The target is a type II toxin-antitoxin system HicA family toxin from Exiguobacterium.

Target sequence: MKVSHTLKSTEREKLEIVAGLLQQAGYRAGKIDGQTGIHIVRLSREHVSSEQGERDRIQRIIEHFGIEGWAATFS

Starting minibinder sequence: MSAEEAFLDKMKIAIRTIRYLRRKGDSPEDIGEALADFFGGFSDEELERAKKILIKVLGEFGKRVFENILKALFGEDNAEAKYEFLALQ

Computed backbone of the complex, before any changes:
């Protein structure tokens, strides 16, 4: 199972840090888009074994960093 | 990329993360919880090196963060023993 996360923040550095942490955990990160004062990054990973486990993992990161927007798509 | 380069890149990201969270007012306890998973795959050798680097770069704050990473990884009952084991390396 594959997951794609979309993270949004008003602070670019926050997304840079989170993307760096997740890249080291094996996620693929897209470019951070900053055109409107809201920054967006997409992160993906394969071989997800549990949808709820993946949501719980990312939820902890969302909470620790105060990420303002988060959506996950599983395929 | 070599294993050494990969380790140093991981440490660069960890240090940047600690500095960012410190600027936001996070305690060493909160920072340790945030980074525990990041350090979860480290060998004992890598953990010992990480301890030395964090103390060298961030001083007492880095030491406290590392102690809390160990607490999050191994539980409070085991973290003190683990820290002392790494200190003998």
């Amino acid at each position: 199972m594959k997951v794609s996360h979309t993270l949004k923040s008003t602070e670019r550095e926050k997304l840079e840090i989170v993307a760096g942490l997740l890249q080291q955990a094996g996620y693929r990160a897209g470019k951070i888009d900053g055109q409107t004062g809201i920054h967006i990054v997409r992160l993906s990973r394969e071989h997800v074994s549990s949808e709820q486990g993946e949501r719980d993992r990312i939820q902890r990161i969302i909470e620790h960093f105060g990420i303002e927007g988060w959506a996950a798509t599983f395929s | 990329m070599s294993a050494e380069e990969a380790f140093l890149d991981k440490m660069k990201i960890a240090i940047r993360t600690i500095r960012y969270l410190r600027r936001k007012g996070d305690s060493p306890e909160d920072i340790g919880e945030a980074l525990a998973d990041f350090f979860g795959g480290f060998s004992d050798e890598e953990l010992e090196r990480a301890k030395k680097i964090l103390i060298k770069v961030l001083g007492e704050f880095g030491k406290r963060v590392f102690e809390n990473i160990l607490k999050a990884l191994f539980g409070e009952d085991n973290a003190e023993a683990k820290y002392e084991f790494l200190a003998l390396q």

All structures and binding outcomes here are computed predictions, and none has been checked by experiment.

The first mutant is F38Y, in the binder's second helix, where F38 rests against target L21 and Q24. Predicted binding is essentially unchanged, so the starting design remains the incumbent. Tyrosine touches the same residues, which suggests that the ring does the work and the added hydroxyl matters little.

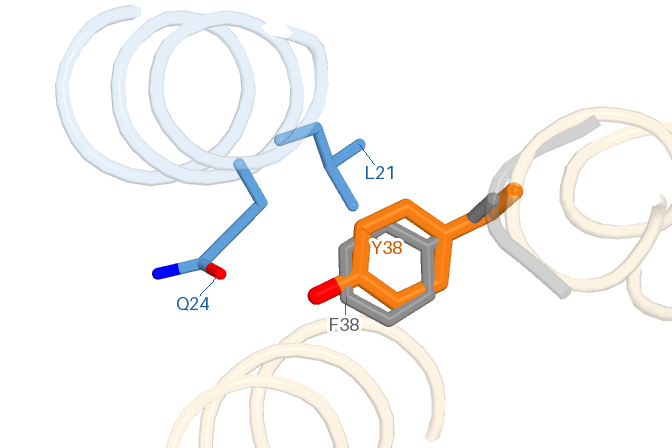
F38Y, with the old side chain in gray, the new one in orange, and target L21 and Q24 in blue. In every panel, a dashed line is a polar contact in that particular model; the text follows the consensus of the predictions, so the two can differ.

I13Y changes a residue of the binder's first helix that lies against target G20, L21 and Q24. Computed binding drops sharply. The mutant cannot be placed reliably on the target, probably because a tyrosine ring is too large for a spot where the helices approach closely.

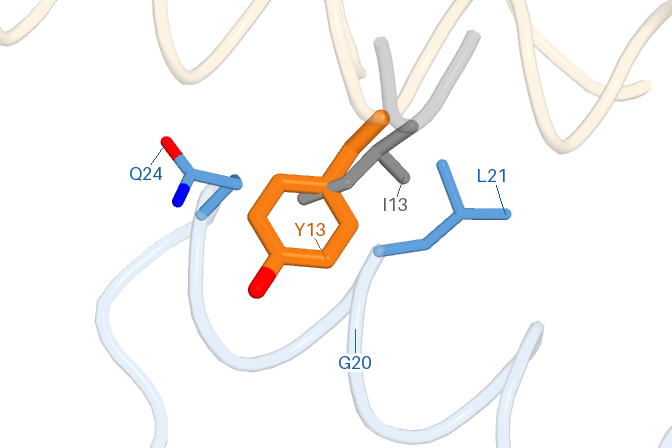
I13Y beside target G20, L21 and Q24.

In T17W+L35A, the original threonine contacts target I17 and F65, while the leucine only grazes target L21. The calculation strongly disfavors the pair and gives no dependable bound structure. Tryptophan may crowd the interface, or alanine may leave a gap in the binder's own packing, but the effects cannot be separated.

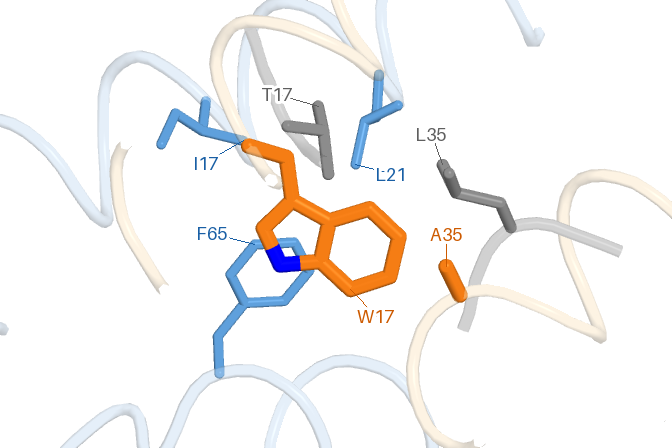
T17W+L35A with target I17, L21 and F65.

I13L returns to the isoleucine facing target G20, L21 and Q24. Predicted affinity is much higher, and this mutant becomes the incumbent. Leucine keeps the contacts with target G20 and L21 and gives up Q24, while binder R16 gains a salt bridge to target E13. Leucine is the same size as isoleucine but branches farther from the backbone, which may let the helix settle more snugly over the target's small glycine.

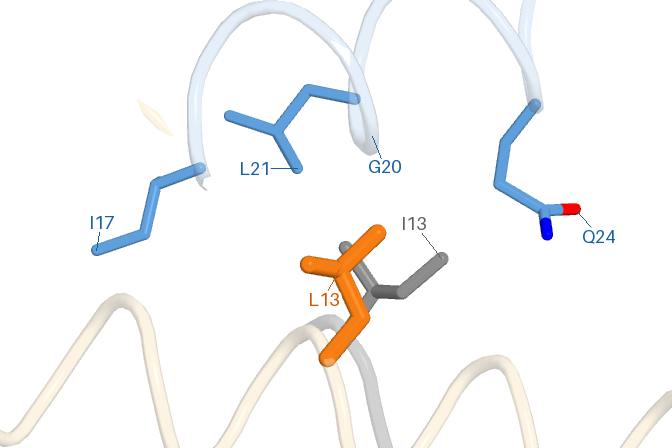
I13L among target I17, G20, L21 and Q24.

With L13 carried forward in the binder, T17L+K24N replaces the threonine touching target I17 and F65 and the lysine that forms a salt bridge with target E11. It ranks far worse, and no trustworthy complex emerges. Leucine may be too bulky for the threonine's space, and the short, neutral asparagine cannot supply an ion pair. Either could account for the loss.

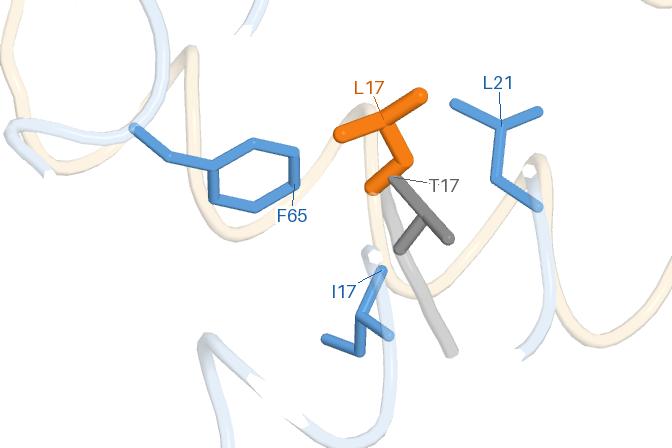
The T17L mutation near target I17, L21 and F65.

Y20W+E33T alters both helices. Binder Y20 hydrogen bonds to target E11 and nestles among E11, E13, K14, I17 and F65, whereas binder E33 just brushes target H64. Predicted binding is much weaker. Tryptophan retains most of the packing but loses target E11 altogether, and the new threonine sits against target H64. The missing tyrosine hydroxyl is a plausible cause, although E33T may contribute.

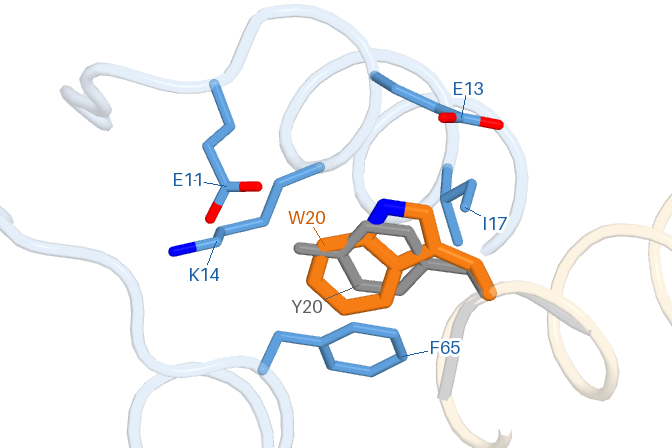
Y20W surrounded by target E11, E13, K14, I17 and F65.

L13V+L21V shortens two binder leucines, the first in contact with target G20 and L21 and the second with target F65. Computed binding falls steeply. Both valines keep those partners, binder V13 also reaches target Q24, and binder T17 picks up target L21, but the salt bridge from binder R16 to target E13 disappears. Valine is smaller and less suited to a helix, so the pair may shift how the first helix sits.

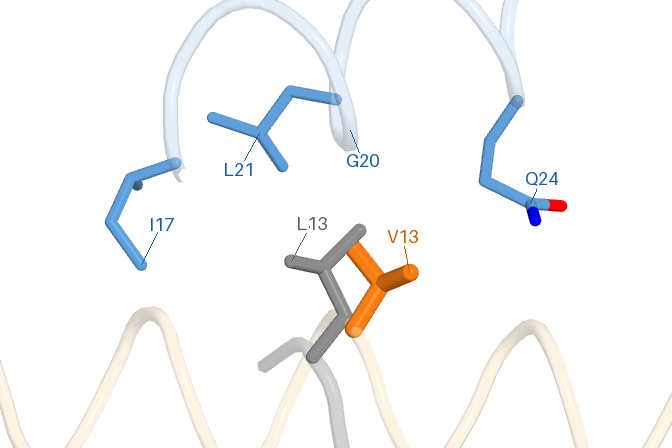
L13V facing target I17, G20, L21 and Q24.

Next comes K10Q+L21I, where the lysine leans on target Q24 and the leucine on target F65. Predicted affinity is far lower, and the binding geometry becomes uncertain. Branching next to the backbone may fit poorly at binder position 21, though the loss of the lysine could also matter.

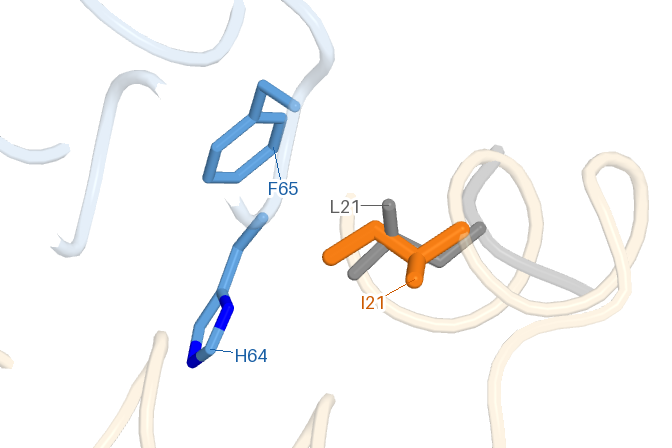
L21I next to target H64 and F65.

L21V now appears alone, changing only the binder leucine that meets target F65. The mutant ranks far below the incumbent. Valine hardly reaches the phenylalanine, and a new hydrogen bond from binder D26 to target H64 does not compensate. Leucine's reach therefore seems important. This mutation could be enough to explain the result for L13V+L21V, which leaves the effect of L13V unknown.

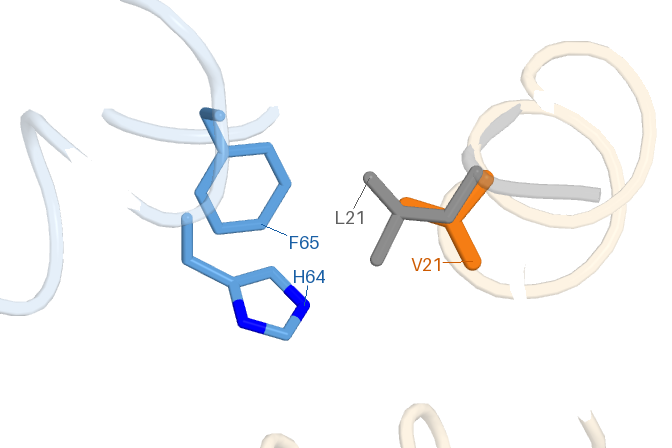
L21V with target H64 and F65.

L13Y+L35D replaces the leucine covering target G20 and L21, along with the one in marginal contact with target L21. It is heavily disfavored by the calculation, which finds no reliable docking arrangement. Tyrosine at binder position 13 was already costly alone, and aspartate may add a penalty by putting charge in a hydrophobic environment.

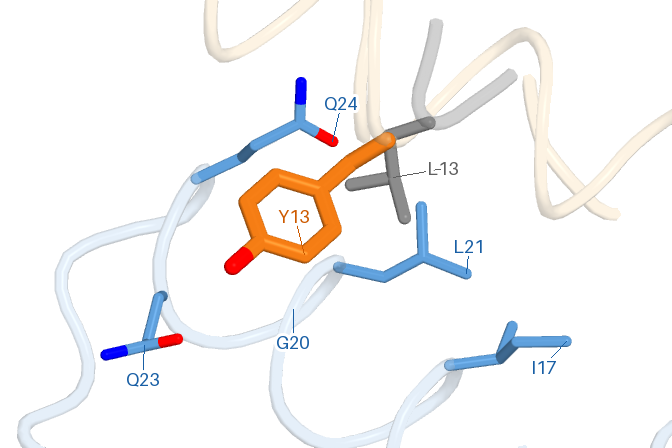
L13Y opposite target I17, G20, L21, Q23 and Q24.

R23K exchanges one positive side chain for another where binder R23 forms a salt bridge with target E13. Predicted binding is weaker. The lysine makes no lasting target contact, and the neighboring bridge from binder K24 to target E11 is also lost. Charge alone appears insufficient here, perhaps because arginine's longer side chain and broad guanidinium group are needed to engage the glutamate.

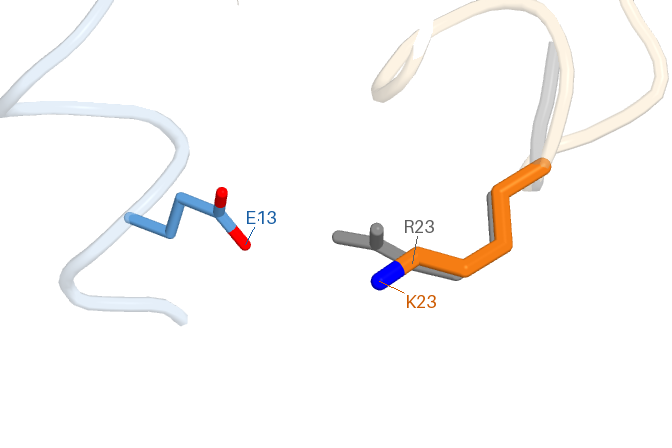
R23K and target E13.

R23H+D37Y changes that same partner of target E13, together with an aspartate that has no persistent target contact. Computed binding goes down by a wide margin. Neither new residue engages the target steadily. Histidine is short and mostly neutral, so the lost salt bridge is a likely factor, though a cost from D37Y cannot be excluded.

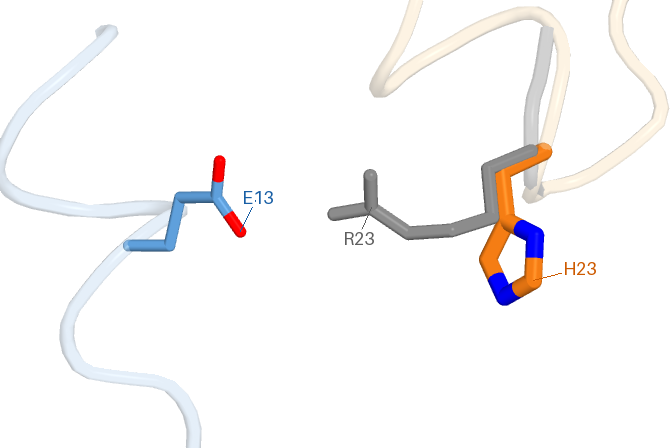
R23H shown with target E13.

E29R reverses a charge on the binder's second helix, at a glutamate with no stable partner on the target. Predicted affinity stays about level, and the mutation is not kept. Arginine finds no partner either, as might be expected for a position away from the interface.

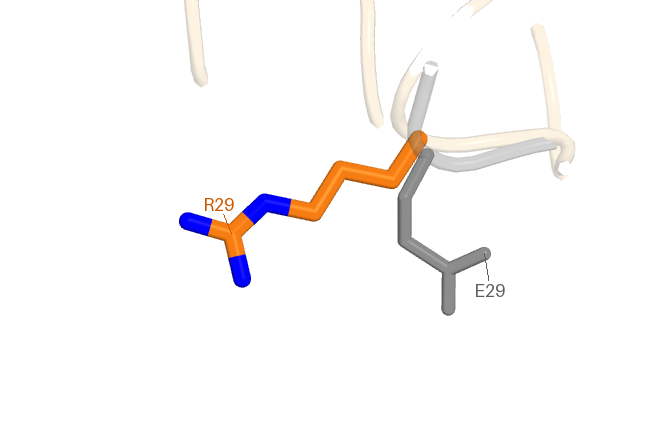
E29R, with no target residue near enough to draw.

Y20E puts glutamate in place of the tyrosine that hydrogen bonds to target E11 and also touches E13, K14, I17 and F65. This mutant ranks much worse, with no well-defined placement on the target. It removes a broad aromatic surface and would bring negative charge near target E11 and E13, both probably unfavorable.

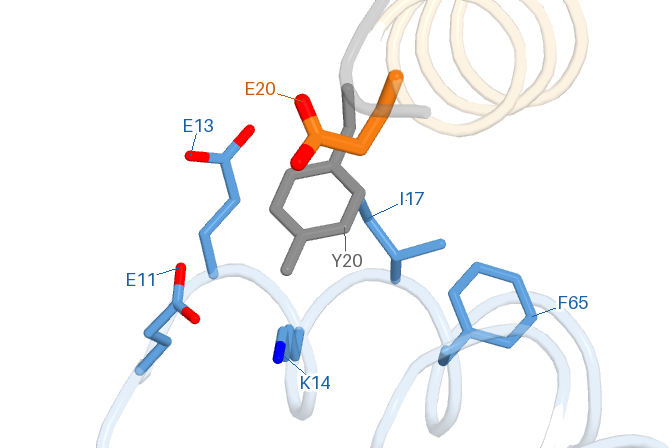
Y20E amid target E11, E13, K14, I17 and F65.

In R16A+A34S, the arginine being replaced bridges to target E13 and E16 and lies along I17, while the alanine abuts target H64. Predicted binding is far weaker, and the modelled complex is too uncertain to read contacts from. Alanine cannot reproduce the arginine's ion pairs, which offers a ready explanation, but the more polar serine may share responsibility.

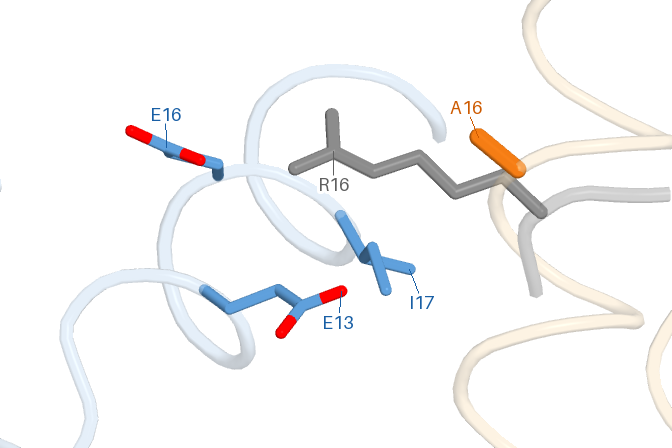
R16A alongside target E13, E16 and I17.

D26K+G41Q changes a binder loop aspartate that lightly touches target H64 and a second-helix glycine with no regular target contact. The calculation favors this mutant, and it becomes the incumbent. The new contacts are faint, with the lysine skimming target H64 and the glutamine skimming target Q24, so they explain little. Lysine may suit the nearby negative charge of target E63, and glutamine may stabilize the helix better than glycine, but neither mutation can be credited alone.

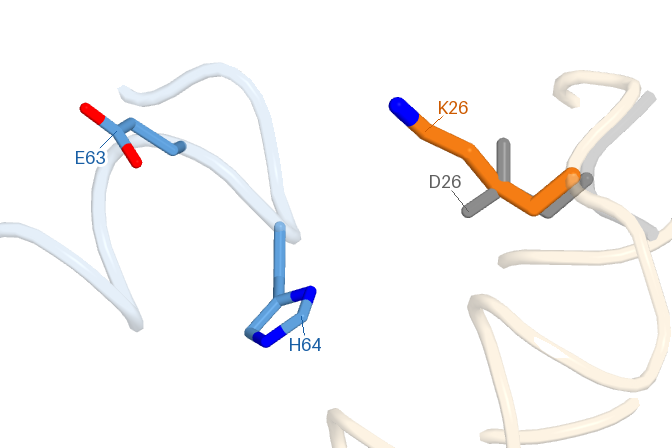
D26K near target E63 and H64.

Built on that incumbent, K26E+E33S replaces a lysine and a glutamate that each make glancing contact with target H64. Predicted affinity is much lower. Binder E26 still grazes the histidine, while binder S33 has no steady hold on the target. Repulsion from target E63 would fit the earlier gain when aspartate left position 26, but both comparisons involve a second mutation, so this remains tentative.

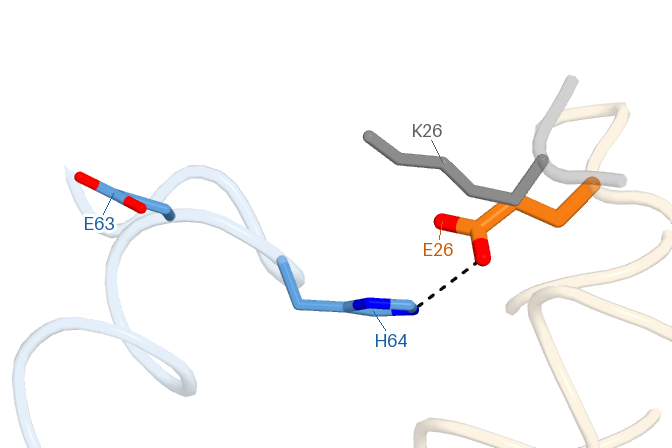
K26E beside target E63 and H64.

D30Q neutralizes a second-helix aspartate at the fringe of target H64. Computed binding is about the same, and the incumbent stands. Glutamine touches the histidine just as lightly, suggesting that this charge contributes little.

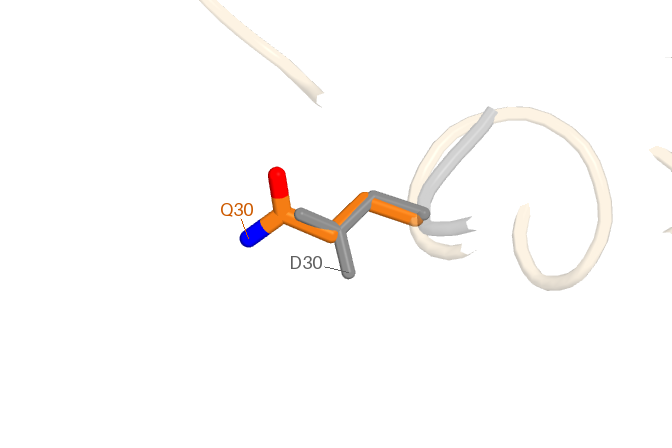
D30Q, with no target residue within drawing range.

The best design overall is I13L+D26K+G41Q, which has a confidently modelled interface and much stronger predicted binding than the start.

Final sequence: MSAEEAFLDKMKLAIRTIRYLRRKGKSPEDIGEALADFFGQFSDEELERAKKILIKVLGEFGKRVFENILKALFGEDNAEAKYEFLALQ

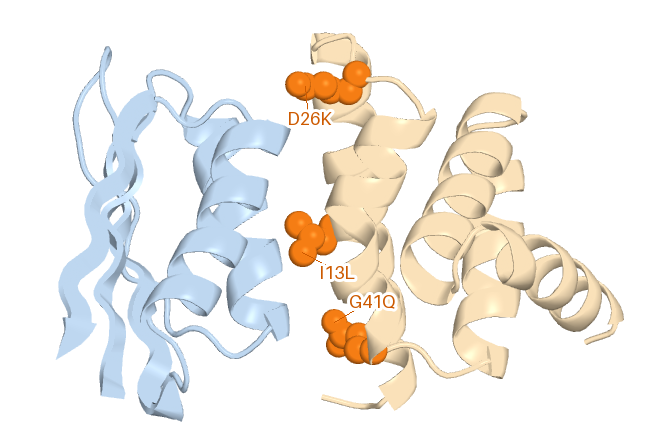
The final complex, with the target in pale blue, the binder in pale orange, and side chains that differ from the start as orange spheres.

The predictions favor a binder whose first helix fits closely over the nonpolar patch formed by target I17, G20, L21 and F65. On the binder, this means leucine at positions 13 and 21, a compact threonine at 17, and tyrosine at 20, whose ring covers the surface while its hydroxyl can hydrogen bond to target E11. Along the acidic edge of the patch, the predictions favor long, positive side chains: binder R16 pairs with target E13 and E16, binder R23 with target E13, and binder K24 with target E11.

Around this center, binder K10 meets target Q24, binder A34 meets target H64, and either phenylalanine or tyrosine at binder position 38 covers target L21 and Q24. Binder K26 and Q41 are favored as a pair, while positions 29 and 30 tolerate the changes tried. The preferences at binder positions 10, 16, 17, 24 and 34 are less certain, because each was changed only alongside another mutation.

The clearest things to avoid in the binder, according to the calculation, are tyrosine at position 13, valine at 21, glutamate at 20 and lysine at 23. Paired mutants also caution against enlarging T17, exchanging Y20 for tryptophan, removing L35 or placing an acid at position 26. Matching the target's general chemistry appears to be only part of the task, since side chains of similar character but different length or branching can differ greatly in predicted binding.